Interviewer: The starting design is a 73-residue minibinder against an Actinomycetes protein, the transcription regulator AsnC/Lrp ligand binding domain-containing protein, possibly just one domain of it.

Target: MEAAGIIRGYRAVVDAAAMGYGFEVLLFATLSRPDAVTEFDAAVAGIPEVIEAQRLFGEPDYLIRVVTADLPSYQHLYESVLVHLPGVRGLNSTIVMKQAVHPRPLPDRPPRAVTTPAAHARRAPA

Starting binder: STPSERLFMQFFRDLEFELDRLERTIDFDSFKVAKELVLELGAENPDEKERIRRLKAKLARVDRLYEAKKRNQ

The predicted pose of the binder on its target:
Amino acid sequence: MEAAGIIRGYRAVVDAAAMGYGFEVLLFATLSRPDAVTEFDAAVAGIPEVIEAQRLFGEPDYLIRVVTADLPSYQHLYESVLVHLPGVRGLNSTIVMKQAVHPRPLPDRPPRAVTTPAAHARRAPA
Amino acid sequence: STPSERLFMQFFRDLEFELDRLERTIDFDSFKVAKELVLELGAENPDEKERIRRLKAKLARVDRLYEAKKRNQ
Repeated sequence: MEAAGIIRGYRAVVDAAAMGYGFEVLLFATLSRPDAVTEFDAAVAGIPEVIEAQRLFGEPDYLIRVVTADLPSYQHLYESVLVHLPGVRGLNSTIVMKQAVHPRPLPDRPPRAVTTPAAHARRAPA
Repeated sequence: STPSERLFMQFFRDLEFELDRLERTIDFDSFKVAKELVLELGAENPDEKERIRRLKAKLARVDRLYEAKKRNQ
């Protein structure tokens, strides 16, 4: 597994709340221009409170997972850092109320490939 | 409005909606989280302070409902 590059390493799964990060927000960002992506990615990567960030197909453009000690700490981070992210047209902050499923191992059974077409090759733009 | 004011209103409305839902559908785990967040939400101006006062009044009513339900477990 490791020799083949399938396992990239080992790390503990740590409860963020137990480490003092008891507040989590999903930040959805929409950029004003496509050419802002490189600058935006670099800025987000420099924010320690951002523990995950994903570029999305469609709108919004990004899902960003943010952790802080508490709600007032998020309000401060938002005002001082997040609103200044380059190229942002809009931000939507959604509080995570609970973890319905905690991070867990991959399924033991491989995913089944779809063997019949589900859609045609072309879509209209939005 | 400022970005801070818009974030406050977004969180205020989300918590208000959640308290309404929790009053209609009992969910102890979600209520514990919502209660903590209502008590933590920060205000920077008189309008926001008044909104928090009303939100805490709603919280108190829902809290009495949940305390009564807990005793009947």

How does the binder sit?

Designer: Every structure and outcome here comes from computation, with nothing measured. On the binder's first helix, Leu7 rests against target Tyr74, Gln75 and Tyr78, while Phe11 spans that target helix and the strand carrying Ser93 and Ile95. On the second helix, Leu37 meets target Phe23, Leu71, Ile95 and Met97, and Glu40 hydrogen-bonds to the backbone of target Leu71. The following loop reaches target Leu71 and Gln75.

Interviewer: Each mutant is built on the best binder so far, the incumbent, and compared with it. What does Phe8Thr do?

Designer: It comes out behind in the prediction. This first-helix phenylalanine only grazes target Gln75. Threonine hydrogen-bonds to that residue, but the backbone of binder Gly42 loses its own bond there, so the new contact may merely displace an existing one.

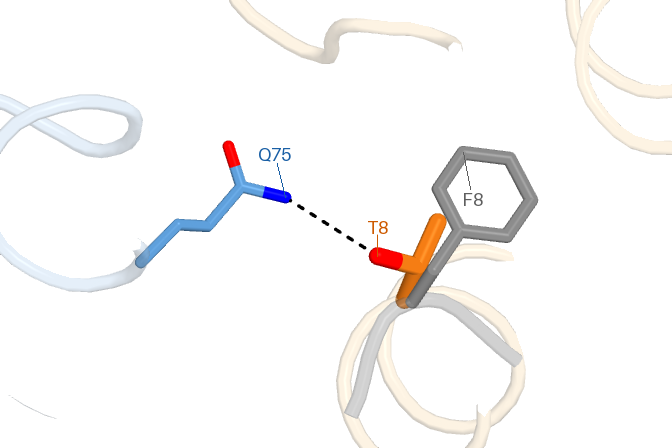
Phe8Thr beside target Gln75, with the old side chain gray, the new one orange and target residues blue. Dashes in these pictures mark polar contacts in a single prediction; a bond that most other predictions lack is treated as absent in the text.

Interviewer: And Phe11Tyr with Glu40Leu?

Designer: A large predicted loss. The binder has no reliable placement, so I can't describe new contacts. Tyrosine adds a hydroxyl near target Leu71, Tyr74 and Ile95, and leucine cannot make glutamate's bond to the target backbone. Either could be responsible.

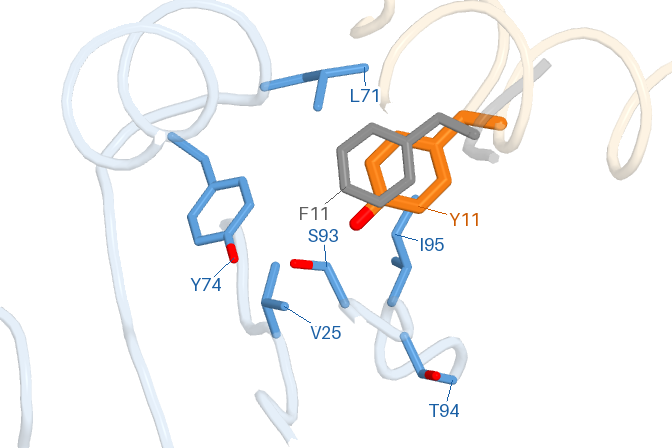
Phe11Tyr among target Val25, Leu71, Tyr74, Ser93 and Ile95.

Interviewer: What about Leu7Asp?

Designer: It is far inferior by the score, with no dependable bound arrangement. Leucine lies against the rings of target Tyr74 and Tyr78, where a short, charged side chain would probably be costly to bury.

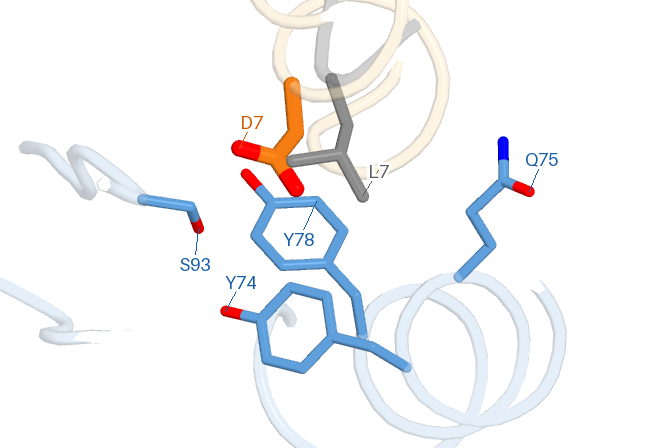
Leu7Asp laid onto the earlier design's pose, near target Tyr74, Gln75 and Tyr78.

Interviewer: How does Leu41Phe fare?

Designer: About level, so the incumbent stays. In the binder's loop, phenylalanine keeps leucine's contact with target Leu71 and also reaches Gln75, without apparent benefit.

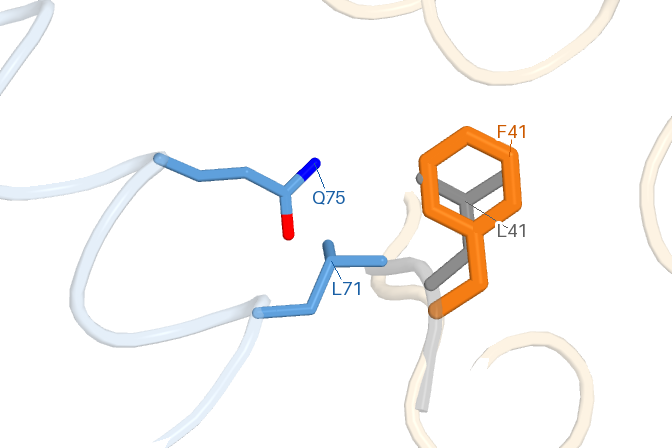
Leu41Phe beside target Leu71 and Gln75.

Interviewer: Glu23Ala together with Glu36Arg?

Designer: That pair comes out ahead in the prediction and becomes the incumbent. Binder position 23, on the first helix, has no consistent target contact before or after. On the second helix, Glu36 has none either, but the longer arginine donates a hydrogen bond to the backbone of target Gly22. Binder Glu40 also settles against target Leu71. The arginine bond is a plausible cause, though neither mutation is tested alone.

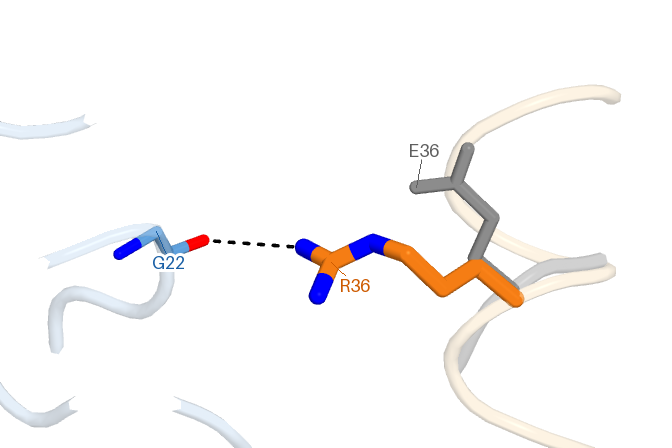
Glu36Arg beside target Gly22.

Interviewer: What happens with Leu37Trp and Glu40Met?

Designer: They are expected to hurt badly. Tryptophan keeps target Phe23 and Leu71 but trades Ile95 for Gly22 and Asp70. Methionine touches target Asp70 and Pro72 without the bond to Leu71's backbone, and binder Arg36 loses its bond to target Gly22. Crowding, lost hydrogen bonds or both could explain it.

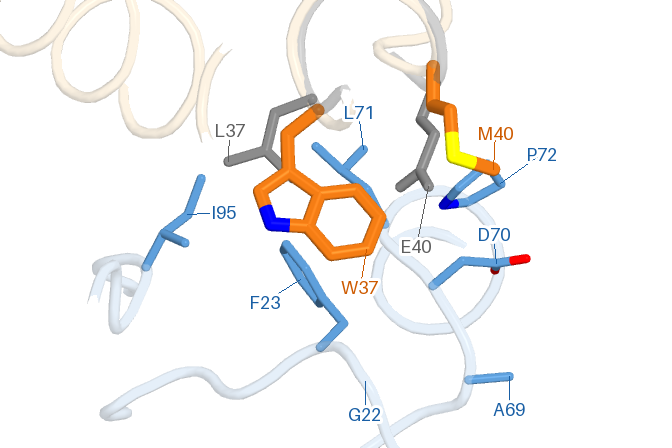
Leu37Trp and Glu40Met with target Gly22, Phe23, Asp70, Leu71, Pro72 and Ile95.

Interviewer: And Leu7Glu with Phe11Tyr?

Designer: Far behind in the prediction, with no trustworthy placement. Both mutations add polarity where the first helix meets target Tyr74 and its neighbors. That fits the result for aspartate at position 7, although the tyrosine may share the blame.

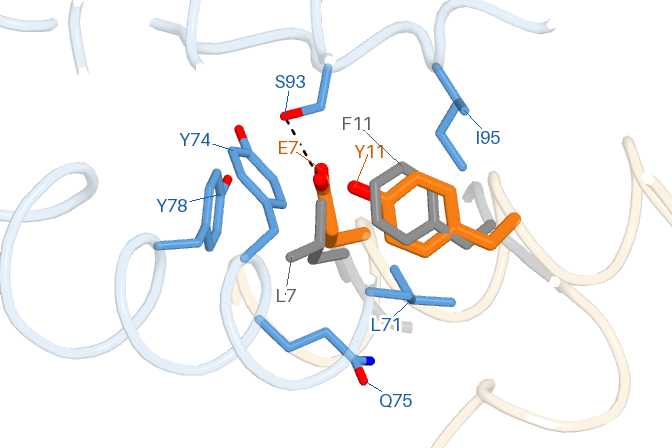
Leu7Glu and Phe11Tyr with target Leu71, Tyr74, Tyr78 and Ile95.

Interviewer: What does Leu7Phe do?

Designer: It is inferior by the score. The ring keeps leucine's partners and adds target Leu71, and binder Gln10 gains a bond to target Asn92. However, binder Gly42 loses its bond to target Gln75. I infer that size and shape matter here as well as hydrophobicity.

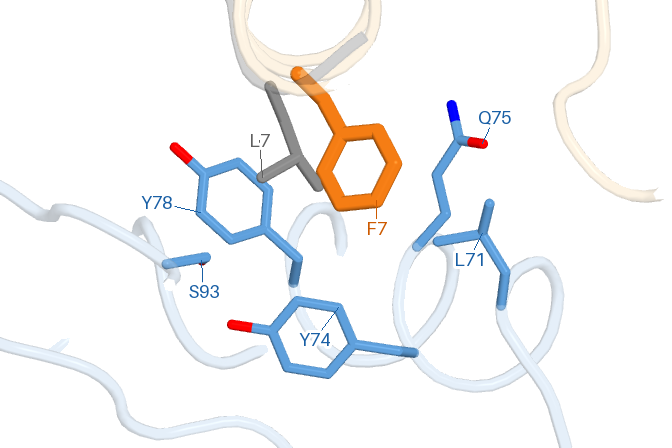
Leu7Phe among target Leu71, Tyr74, Gln75 and Tyr78.

Interviewer: How about Gln10Asn?

Designer: Essentially a tie, and it isn't kept. The shorter amide still reaches from the first helix to hydrogen-bond with the backbone of target Ser93, which probably explains why little changes.

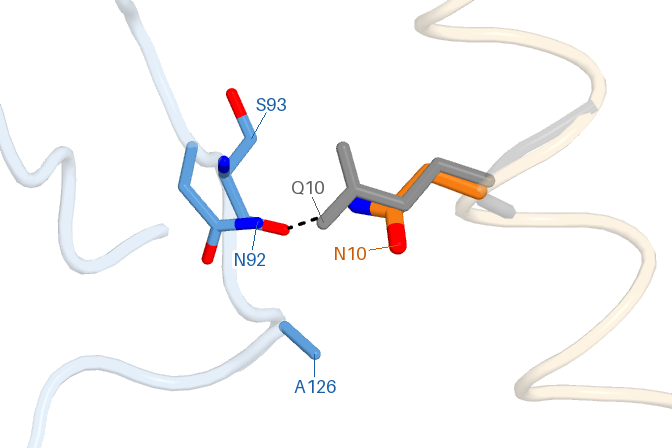
Gln10Asn near target Asn92 and Ser93.

Interviewer: Gln10Ser with Arg36Thr?

Designer: No appreciable change, so the incumbent stands. Serine only brushes target Asn92 and Ser93, and threonine has no lasting target contact. The bonds to the backbones of target Ser93 and Gly22 disappear, while binder Leu37 picks up target Met97. Neither bond looks indispensable, which cautions against crediting Arg36 alone for the earlier gain.

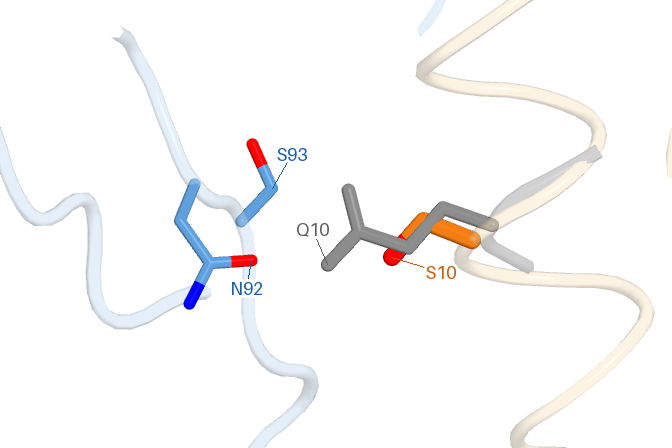
Gln10Ser near target Asn92 and Ser93.

Interviewer: What about Phe11Tyr with Gly42Ala?

Designer: A predicted loss. Tyrosine hydrogen-bonds to target Ser93 but leaves Tyr74, and the loop alanine lacks glycine's backbone bond to target Gln75. That glutamine also loses binder Leu7 and engages binder Ser4. Every mutant containing Tyr11 falls behind, but always with another mutation, so its own cost is uncertain.

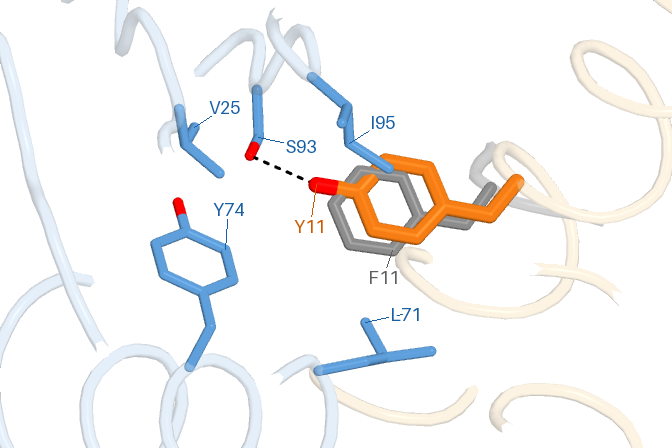
Phe11Tyr with target Leu71, Tyr74, Ser93 and Ile95.

Interviewer: And Ser4His with Glu40Lys?

Designer: The pair is expected to hurt. Early in the first helix, histidine turns a faint contact with target Glu79 into packing and a hydrogen bond. Lysine, though, only skims target Leu71 and Pro72, losing glutamate's bond, and binder Arg36 lets go of target Gly22. A lysine side chain cannot accept a hydrogen bond from a backbone amide, which may outweigh anything histidine adds.

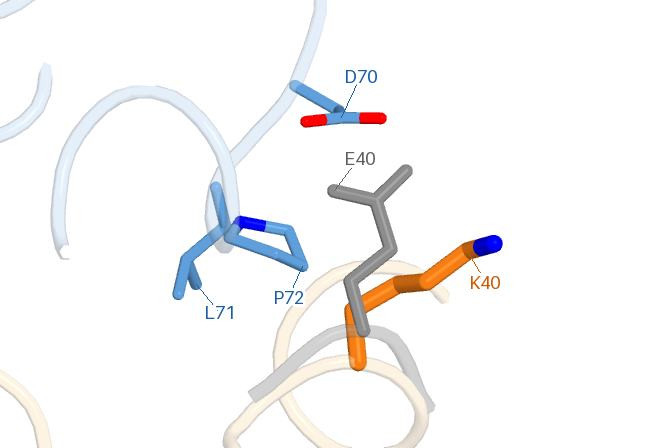
Glu40Lys beside target Asp70, Leu71 and Pro72.

Interviewer: How does Lys32Ala compare?

Designer: It ranks about the same and isn't carried forward. Neither side chain at this second-helix position consistently meets the target.

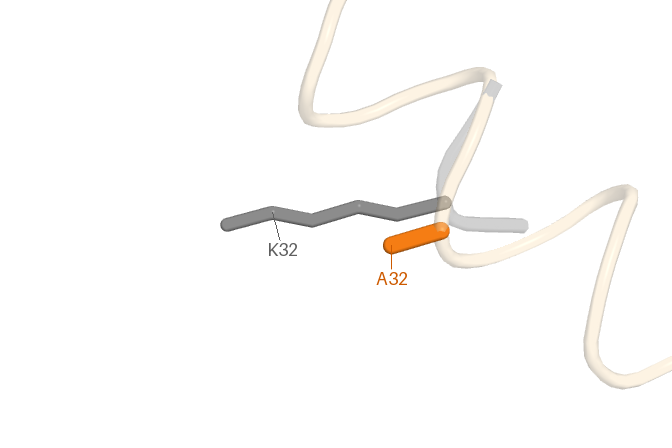
Lys32Ala, with no target residue close enough to be drawn.

Interviewer: And Leu37Ala?

Designer: It is superior by the score and joins the incumbent. Alanine keeps target Phe23 but gives up Leu71 and Ile95, and binder Glu40 stops leaning on target Leu71. Meanwhile binder Gln10 settles against target Asn92 and Ser93, gaining a bond to Asn92. Perhaps the smaller residue lets the first helix seat better along the strand. That would fit the poor showing of the mutant containing Trp37, though the local contacts alone don't explain the gain.

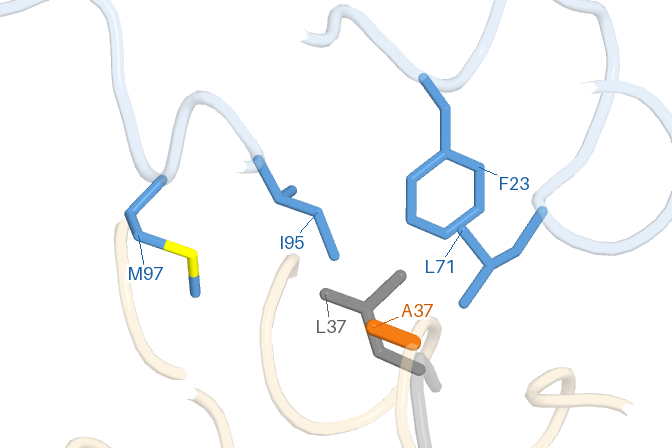
Leu37Ala with target Phe23, Leu71, Ile95 and Met97.

Interviewer: What does Phe8His do?

Designer: It comes out far behind in the prediction, and the binder shifts. Where phenylalanine grazes target Gln75, histidine lies against Glu79 and Val83. Binder Leu7 leaves target Tyr74 and Gln75 for Val83 and Gly90, and binder Pro3 loses target Val83. Both polar replacements at position 8 fare poorly, so phenylalanine may help maintain the binder's shape or orientation despite little direct contact.

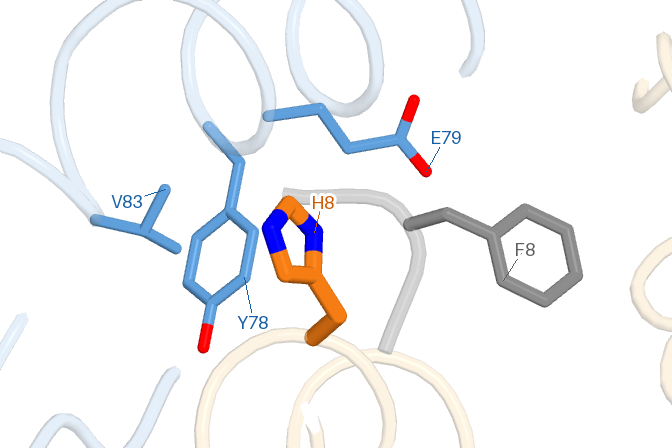
Phe8His, with the old binder laid onto the new pose, near target Tyr78, Glu79 and Val83.

Interviewer: Ser4Ala with Leu41Glu?

Designer: Far inferior by the score, and the binder can't be placed with any certainty. Alanine removes a hydroxyl near target Glu79, while glutamate puts charge where leucine covers target Leu71. I suspect the charge, since phenylalanine is tolerated there, but the pair doesn't separate the effects.

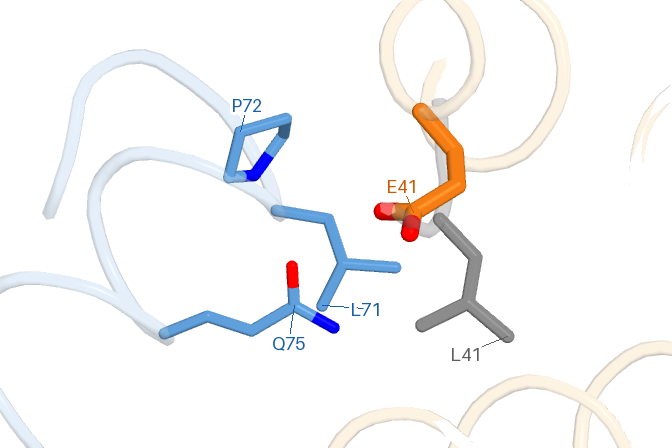
Leu41Glu near target Leu71, Pro72 and Gln75.

Interviewer: What about Asp14Gln?

Designer: A predicted gain, and this mutant becomes the incumbent. Aspartate on the first helix scarcely reaches target Ser93 and Thr94, whereas glutamine hydrogen-bonds to the backbones of Ser93 and Ile95. It is longer, and its neutral amide both donates and accepts, which likely suits an exposed strand edge. Binder Gln10 trades its Asn92 bond and nearby packing for a bond to target Leu91's backbone. Binder Phe11 also gains target Phe23, and binder Leu15 gains target Ile95.

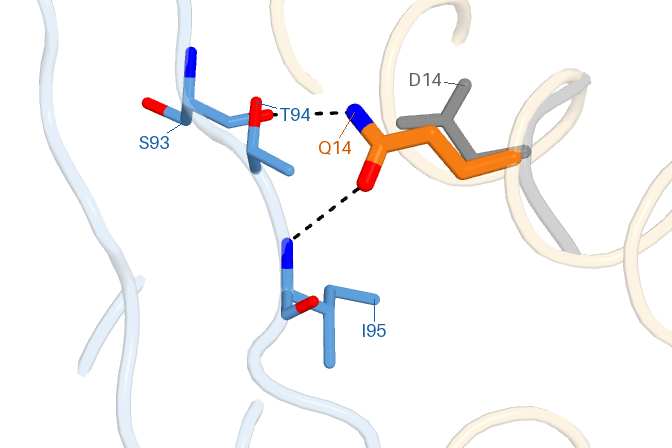
Asp14Gln beside target Ser93, Thr94 and Ile95.

Interviewer: And Phe11Gly with Glu40Asp?

Designer: A large predicted loss, leaving no credible bound arrangement. Glycine removes the ring that meets target Phe23, Leu71, Tyr74, Ser93 and Ile95, and may loosen the helix. Aspartate keeps the charge but may fall short of target Leu71's backbone. Their separate costs are unknown.

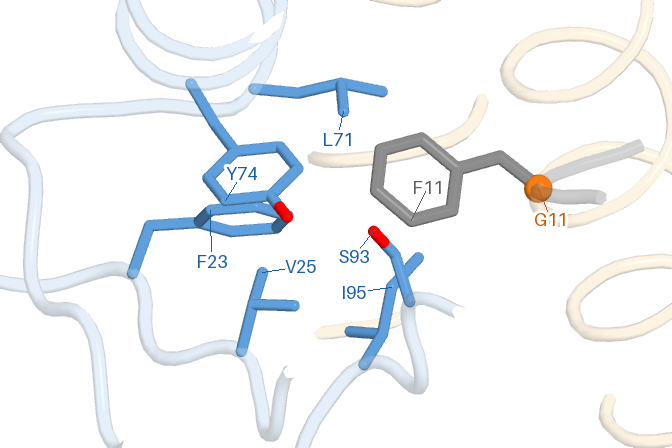
Phe11Gly among target Phe23, Leu71, Tyr74, Ser93 and Ile95.

Interviewer: Which design ranks best overall?

Designer: The one carrying Asp14Gln, Glu23Ala, Glu36Arg and Leu37Ala: STPSERLFMQFFRQLEFELDRLARTIDFDSFKVAKRAVLELGAENPDEKERIRRLKAKLARVDRLYEAKKRNQ

It is far superior to the start by the score, and its interface is predicted with confidence. That interface also includes a salt bridge from binder Asp27 to target Lys98, and bonds from binder Arg36 to the backbones of target Gly22 and Ala69.

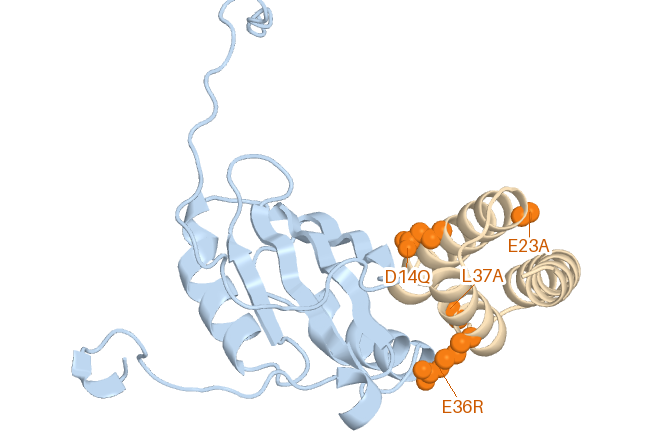
The whole final complex, target pale blue and binder pale orange, with side chains that differ from the start as orange spheres.

Interviewer: So what does this target want from a binder?

Designer: The predictions favor a hydrophobic center: leucine at binder position 7 against target Tyr74 and Tyr78, phenylalanine at 11 between helix and strand, and leucine or phenylalanine at 41 over target Leu71. They also favor keeping Phe8 and having a small residue at 37.

Around that center, they favor hydrogen bonds to the target's backbone, most clearly from glutamine at 14. Glutamate at 40 and glycine at 42 look worth keeping, though the evidence comes from paired mutations. Positions 10, 32 and 36 appear more forgiving.

They disfavor negative charge or extra bulk at 7 and polar replacements at 8. Less certainly, they disfavor tyrosine or glycine at 11, tryptophan at 37 and glutamate at 41. Extra contacts alone are no guide to predicted binding, since a larger side chain can add them and rank lower while a smaller one sheds them and ranks higher.